User: The target is a type 1 fimbrial protein from an unclassified Acinetobacter: MAQNIAFKGIHLSPISATDLDESDKTLLINKATGASVKHPVFIQISTPGGWNIVDLSAPWDTQARSIVYGTSNVARVGFRVSYFSKTGIVDAQDATARVNYTLHYN

The starting design is a 66-residue minibinder: MKRLLRISASVEPDDDGHPTLNLEIEFDEDSDDPDRFAVSFELRISEADGRPVITVKAPEARAVRR

Structure prediction before any mutation:
């Protein structure tokens, strides 16, 4: 067991409270100019394969985490990016997303 | 002068074709550089075979120190 491993993973958080949906903190609001007014999509981030959707309001201790892989001085962490429709209808539209990511260590 | 050796972000399809945000961090173990960054990426929802699909609109996400 390596007691000195510095890097543990990535914590995702909103850049601003207005980037998250008010009621569902797994949803990033699409602020693209070309977003659909009638059927806006939201952007969701999940662990690879879509198994665990990331609650962007969760603290590090409870947030779903992607597995870290790579070599001793290079870490790689991936997240699936998907869309979500509250209306069940998806128009063609532009979408943008932004998040903070924080490196967590022991 | 200490710093991260490299930090990058990209959005690329995975083996199943789904957009994946990939974060790659190369660091000096003696570094005390900042550990918080922001990433933005642009996506397009379009139609393929009568169904909506999400693709990367910009060629890469940008990681910015915060």
């Amino acid at each position: 067991m390596a007691q000195n491993i510095a890097f543990k993973g990535i914590h995702l958080s909103p850049i601003s409270a207005t980037d998250l949906d008010e009621s569902d903190k797994t949803l990033l609001i699409n602020k693209a100019t070309g977003a659909s007014v009638k059927h806006p999509v939201f952007i969701q981030i999940s662990t690879p394969g879509g198994w665990n959707i990331v609650d962007l309001s969760a603290p590090w201790d409870t947030q779903a985490r992607s597995i870290v892989y790579g070599t001793s001085n290079v870490a790689r962490v991936g997240f699936r990016v998907s869309y979500f429709s509250k209306t069940g209808i998806v128009d063609a539209q532009d979408a943008t997303a932004r998040v903070n990511y924080t490196l967590h260590y022991n | 002068m200490k710093r991260l050796l490299r930090i990058s972000a990209s959005v690329e399809p995975d083996d199943d074709g789904h957009p994946t945000l990939n974060l790659e961090i190369e660091f000096d173990e003696d570094s005390d550089d900042p550990d918080r960054f922001a990433v933005s990426f642009e996506l397009r929802i379009s139609e393929a075979d009568g169904r909506p699909v999400i693709t990367v609109k910009a060629p890469e996400a940008r990681a910015v120190r915060r």

Where do they meet?

Advisor: Binder strand 2 pairs with the target strand around A75 to V81, and binder strand 3 with target Q93 to L103. Every structure and binding outcome here is computed rather than measured. Each design makes swaps in the template, the best binder so far.

User: Binder F41 rests against target V81 and A97, and binder L43 against target I43 and A95. Is predicted binding lower or higher after F41→S and L43→K?

Advisor: Far lower, and no reliable pose emerges. A small polar group and a charge probably suit this hydrophobic patch poorly, though their effects can't be separated. The template stays.

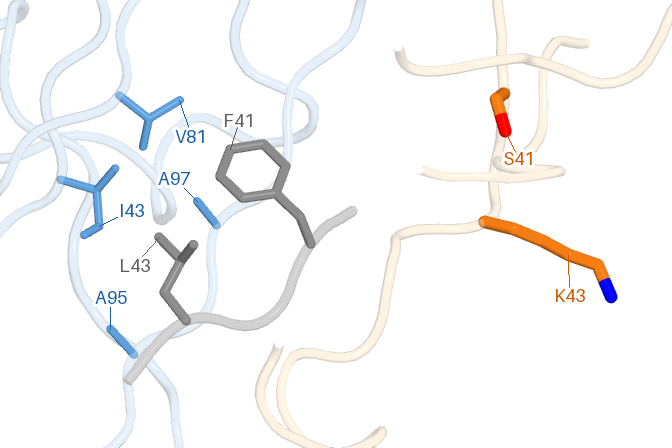
F41→S and L43→K laid onto the earlier pose by target I43, V81, A95 and A97, with old side chains gray, new ones orange and target residues blue. Only one of the repeated predictions is pictured each time, with dashes for its possible hydrogen bonds; the text follows the consensus of the predictions, so the two can differ.

User: Binder F27 contacts target F7 and A75 and pairs with N73, while binder E29 grazes target S72. What consequence do F27→I and E29→L have?

Advisor: Predicted binding becomes stronger, and this becomes the template. The pose shifts: I27 pairs with target A75 and contacts F7, I10 and L103, while L29 takes over the backbone bond to target N73 and meets F7 and A75. The new strand register may help by setting both hydrophobic side chains against target F7.

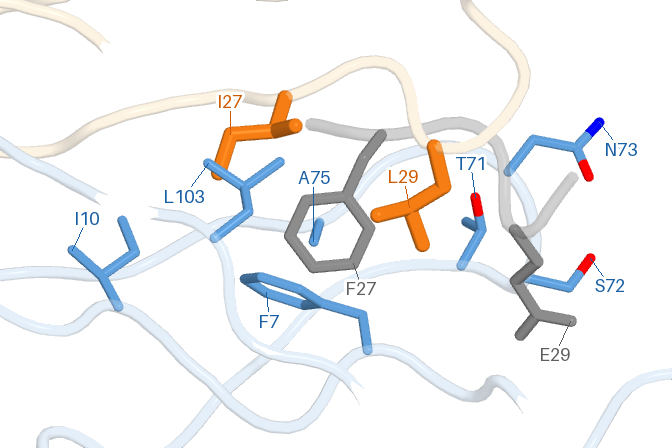
F27→I and E29→L, with the old binder laid onto the new pose, by target F7, I10, N73, A75 and L103.

User: Binder D35 and L43 pair with target L103 and A95. Binder I45 contacts target V41 and Y83, which binder P52 grazes. Is the variant with D35→E, L43→E, I45→M and P52→L a stronger binder?

Advisor: No, it's predicted to be much weaker, with no dependable placement. A charge at binder position 43 is again a suspect, though it isn't isolated.

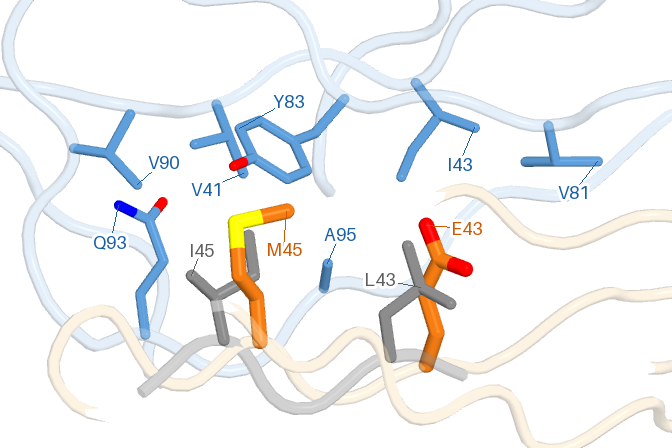
I45→M and L43→E by target V41, I43, Y83 and A95.

User: Binder F41 lies against target I43, V81 and A97, and binder A63 has no lasting contact. Do F41→I and A63→P make the association less stable?

Advisor: No, the modelled association becomes more stable, and both swaps carry forward. I41 keeps target V81 and the backbone bond to A97, while P63 still makes no steady contact. Isoleucine's β-branched shape may favor the strand, although proline could contribute indirectly.

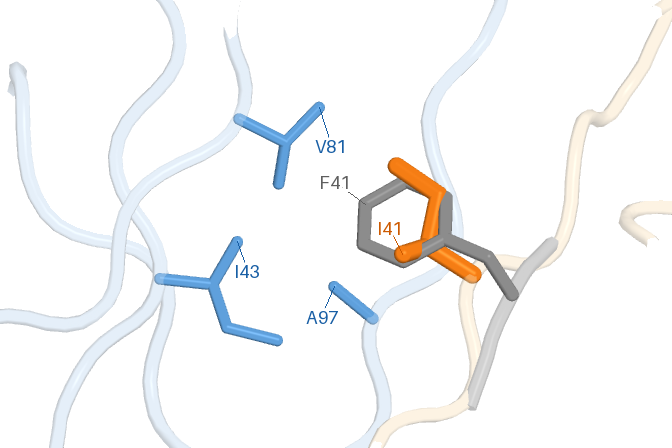
F41→I by target I43, V81 and A97.

User: Binder N22, D30 and A38 skim target F79, N73 and I15 respectively, and binder I41 contacts target V81. Would N22→F, D30→E, A38→I and I41→M be a step backward?

Advisor: Yes, predicted binding worsens sharply. F22 settles against target R80 and I38 against target I15, while M41 keeps the old contacts, so the cause isn't evident. Losing β-branching at position 41 is one possibility.

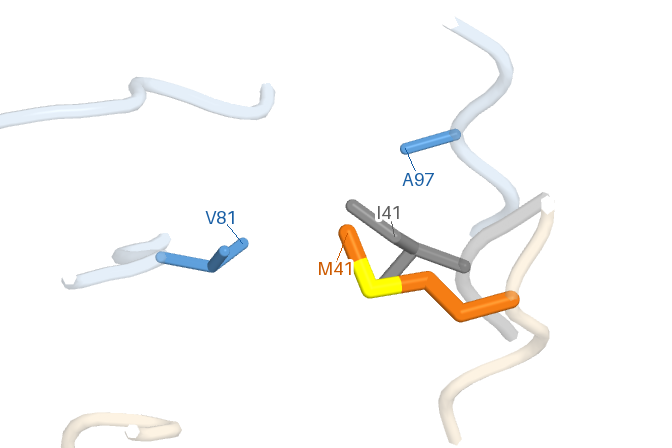
I41→M by target V81 and A97.

User: Binder E24 hydrogen-bonds to target Y69 and touches R76. Binder F37 contacts target L103, A38 skims target I15, and L43 pairs with target A95. Predict the consequence of E24→T, F37→Y, A38→R and L43→T for target engagement.

Advisor: Probably stronger engagement, and all four enter the template. T24 loses the hydrogen bond, Y37 keeps its contacts, and R38 leans on target I15. T43 adds hydrogen bonds to target Y83 and the A95 backbone. Small, uncharged threonine may fit where lysine and glutamate apparently don't, but no single swap can take the credit.

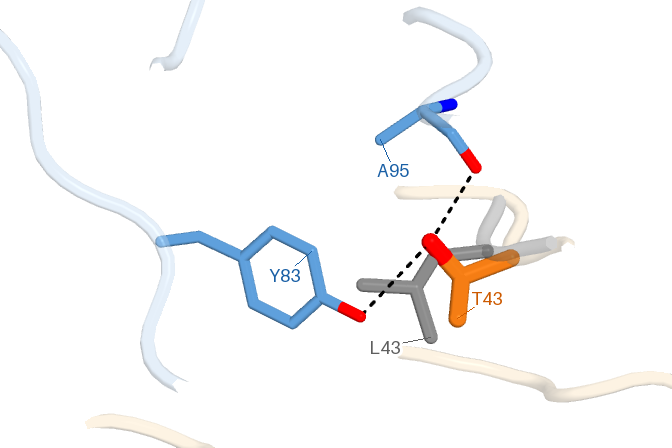
L43→T by target Y83 and A95.

User: Binder D35 has a backbone bond to target L103, and binder V64 has no regular partner. Is binding lower or higher after D35→T and V64→N?

Advisor: Much lower, by prediction. T35 keeps the bond and N64 gains no partner, but contacts with target N73, F79 and Y83 drop away elsewhere. These loop swaps may disturb how strand 2 sits.

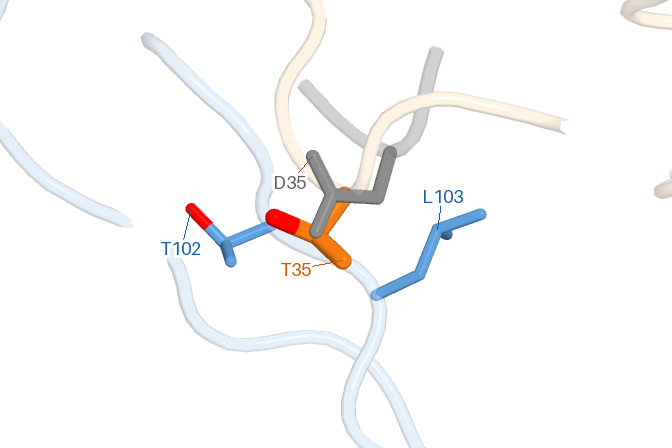
D35→T by target T102 and L103.

User: Binder P19 and D28 graze target Y83 and N73, while binder R38 and V39 contact target I15 and Y101. What do P19→K, D28→E, R38→I and V39→A do to binding?

Advisor: Computed binding becomes far weaker. K19 and E28 stay marginal, I38 adds target R98, and A39 still reaches target Y101. Contacts with target N73, F79 and A92 are lost elsewhere. Alanine's weaker preference for strands might contribute.

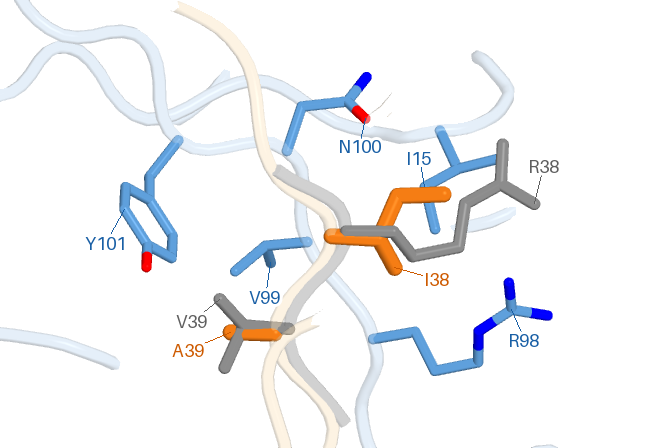
V39→A and R38→I by target I15, R98, V99 and Y101.

User: Binder E26 forms a salt bridge with target R76, and binder Y37 covers target L103. Binder D14 and D28 skim target R80 and N73. Do D14→N, E26→L, D28→Y and Y37→E give a stronger binder?

Advisor: No, a far weaker one is predicted, without a trustworthy pose. Removing the salt bridge and putting a charge beside target L103 are both plausible causes.

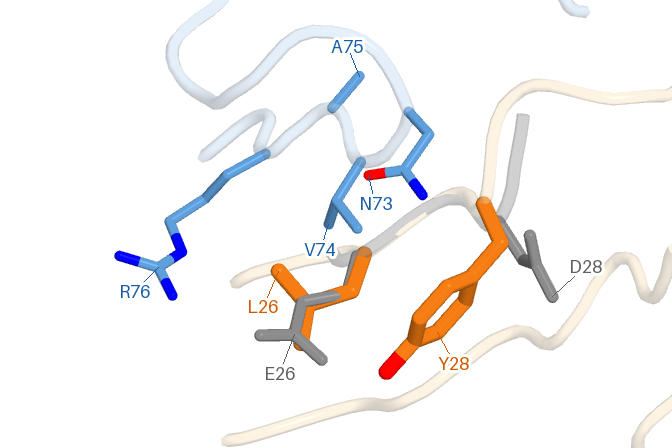
E26→L and D28→Y by target N73, V74, A75 and R76.

User: Binder D14 only brushes target R80, as binder E42 does target A95, T96 and R98. Do D14→S and E42→L make the association less stable?

Advisor: Yes, much less stable in the prediction. Both new residues remain peripheral, so contacts explain little. Each swap removes a negative charge near a target arginine, which may cost longer-range attraction.

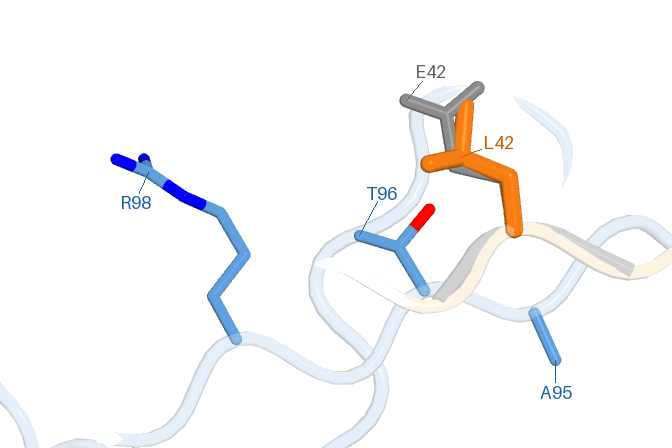
E42→L by target A95, T96 and R98.

User: Binder D35 pairs with target L103. Binder R44 lies along target A92 and Q93 and forms a salt bridge with D94. Would D35→N and R44→Y be a step backward?

Advisor: Yes, expected binding worsens greatly. N35 keeps the backbone bond, and Y44 touches target Q93 and D94 but cannot pair charges. That loss may matter, though every design replacing D35 so far also fares badly.

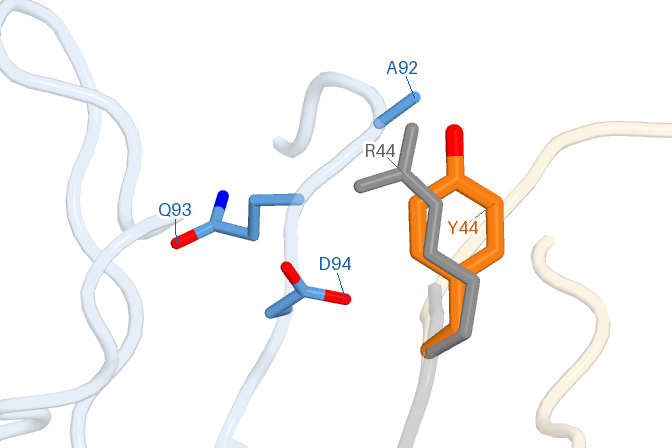
R44→Y by target A92, Q93 and D94.

User: Binder L4 contacts target L103, binder L21 and I54 contact target Y83, and binder D30 hydrogen-bonds to target N73. Predict the consequence of L4→G, L21→I, D30→R and I54→V.

Advisor: Probably no change in engagement, so the template stays. G4 loses its contact, I21 holds target V81 but releases Y83, and V54 still reaches target Y83. R30 touches target N73 without the hydrogen bond. The lost contacts may be dispensable, or offset by new ones with target V90 and R98.

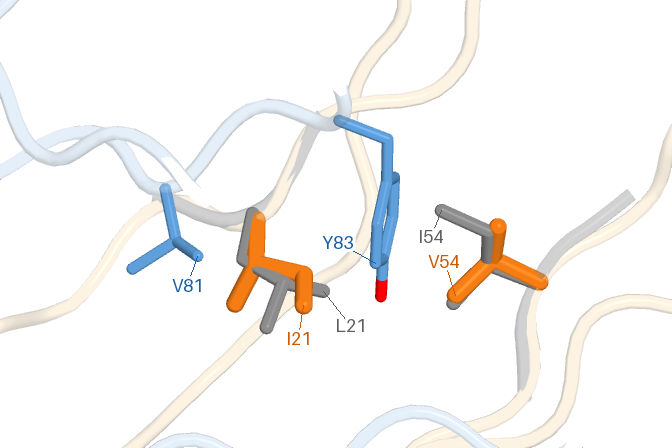
L21→I and I54→V by target V81 and Y83.

User: Binder D14 grazes target R80, and binder E26 contacts target V74 and pairs its charge with R76. Is binding lower or higher after D14→E and E26→Q?

Advisor: Predicted binding is lower. E14 gains a salt bridge to target R80, while Q26 replaces the one to target R76 with a hydrogen bond. The bridge at the center of strand 2 may be the more valuable.

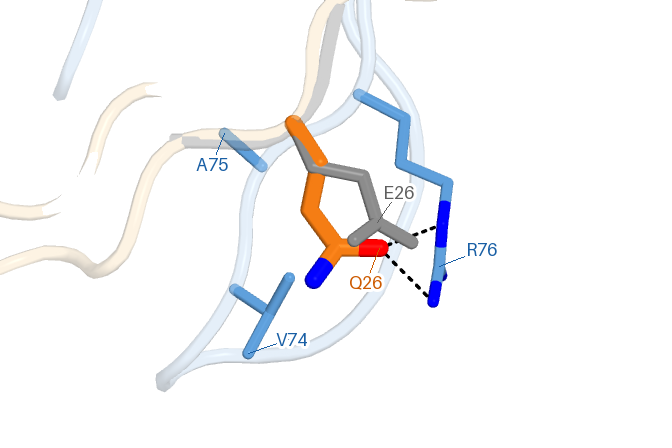
E26→Q by target V74, A75 and R76.

User: Binder P19 skims target Y83, and binder E26 lies across target V74 and R76. What consequence do P19→L and E26→D have?

Advisor: Modelled binding becomes much weaker, even though L19 gains packing and a backbone bond with target Y83. D26 keeps the salt bridge but loses its packing against target V74 and R76, suggesting that glutamate's length matters alongside its charge.

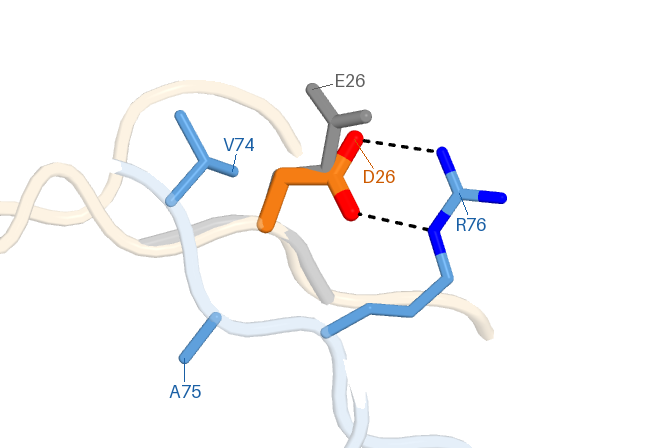
E26→D by target V74, A75 and R76.

User: Binder Y37 pairs with target Y101 and contacts L103, while binder S40 brushes target T96 to R98. Is the variant with Y37→F and S40→G stronger?

Advisor: No, it's predicted to bind far more weakly. F37 moves its packing to target Y101, and G40 makes little contact. Flexible glycine may loosen strand 3. Phenylalanine serves at 37 in earlier templates, but the missing hydroxyl could still count.

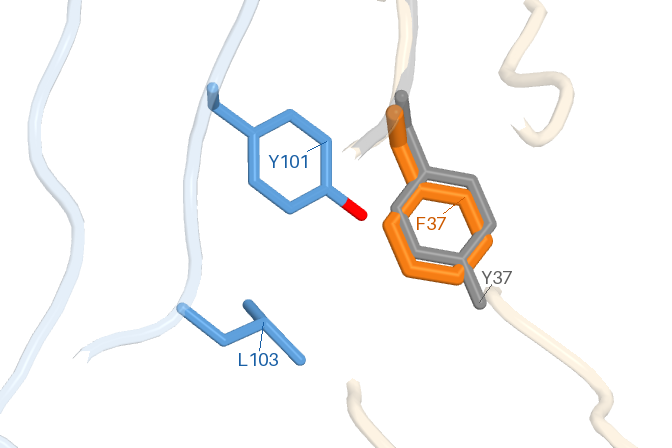
Y37→F by target Y101 and L103.

User: Binder E26 and R44 form salt bridges with target R76 and D94. Binder V39 contacts target Y101, and binder I45 contacts target V41, Y83 and Q93. Do E26→Q, V39→R, R44→W and I45→V destabilize the association?

Advisor: Yes, its predicted stability falls steeply, and no convincing pose remains. Removing both salt bridges while putting a long, charged side chain at a hydrophobic contact probably asks too much.

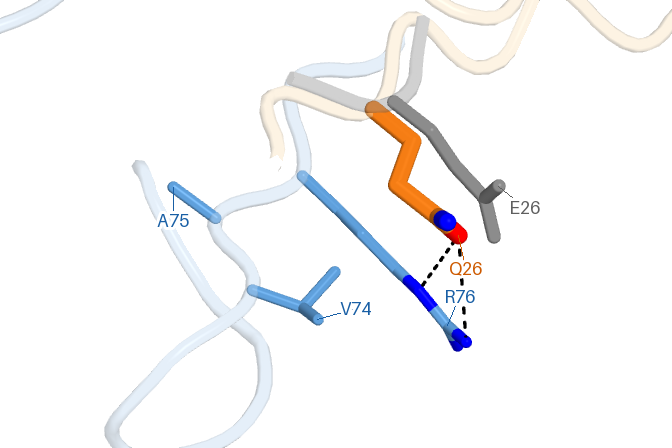
E26→Q by target V74, A75 and R76.

User: Which design comes out best overall?

Advisor: The template carrying E24→T, F27→I, E29→L, F37→Y, A38→R, F41→I, L43→T and A63→P. It is predicted to bind far better than the start, with a confidently modelled interface.

Its sequence is: MKRLLRISASVEPDDDGHPTLNLTIEIDLDSDDPDRYRVSIETRISEADGRPVITVKAPEARPVRR

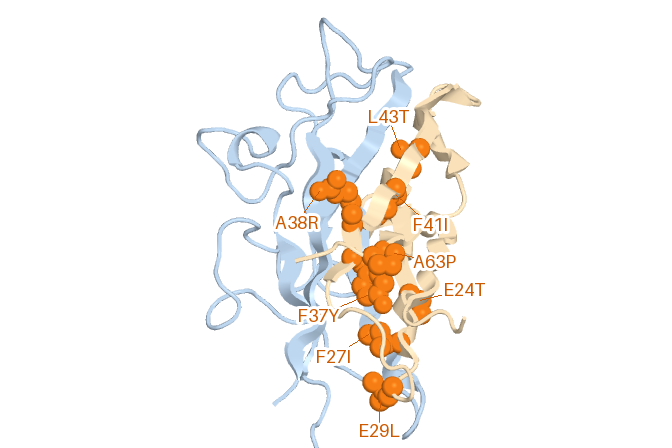
The whole final complex, with the target pale blue, the binder pale orange and side chains that differ from the start as orange spheres.

User: What does this target want from a binder?

Advisor: The predictions favor two strands that pair with the target's backbone and cover its hydrophobic residues. Along strand 2 and the following loop, that means leucine or isoleucine at binder 21, 23, 25, 27 and 29, facing target V81, F79, I10 and F7. On strand 3, they favor an aromatic ring at 37, β-branched hydrophobic residues at 39, 41 and 45, and threonine at 43 beside target Y83. Binder E26 and R44 supply the charges opposite target R76 and D94.

They disfavor charges at binder 37, 39 or 43, glycine at 40, shortening or neutralizing E26, and replacing D35, E42 or R44. These preferences are inferred from grouped swaps, and added contacts alone don't ensure better predicted binding.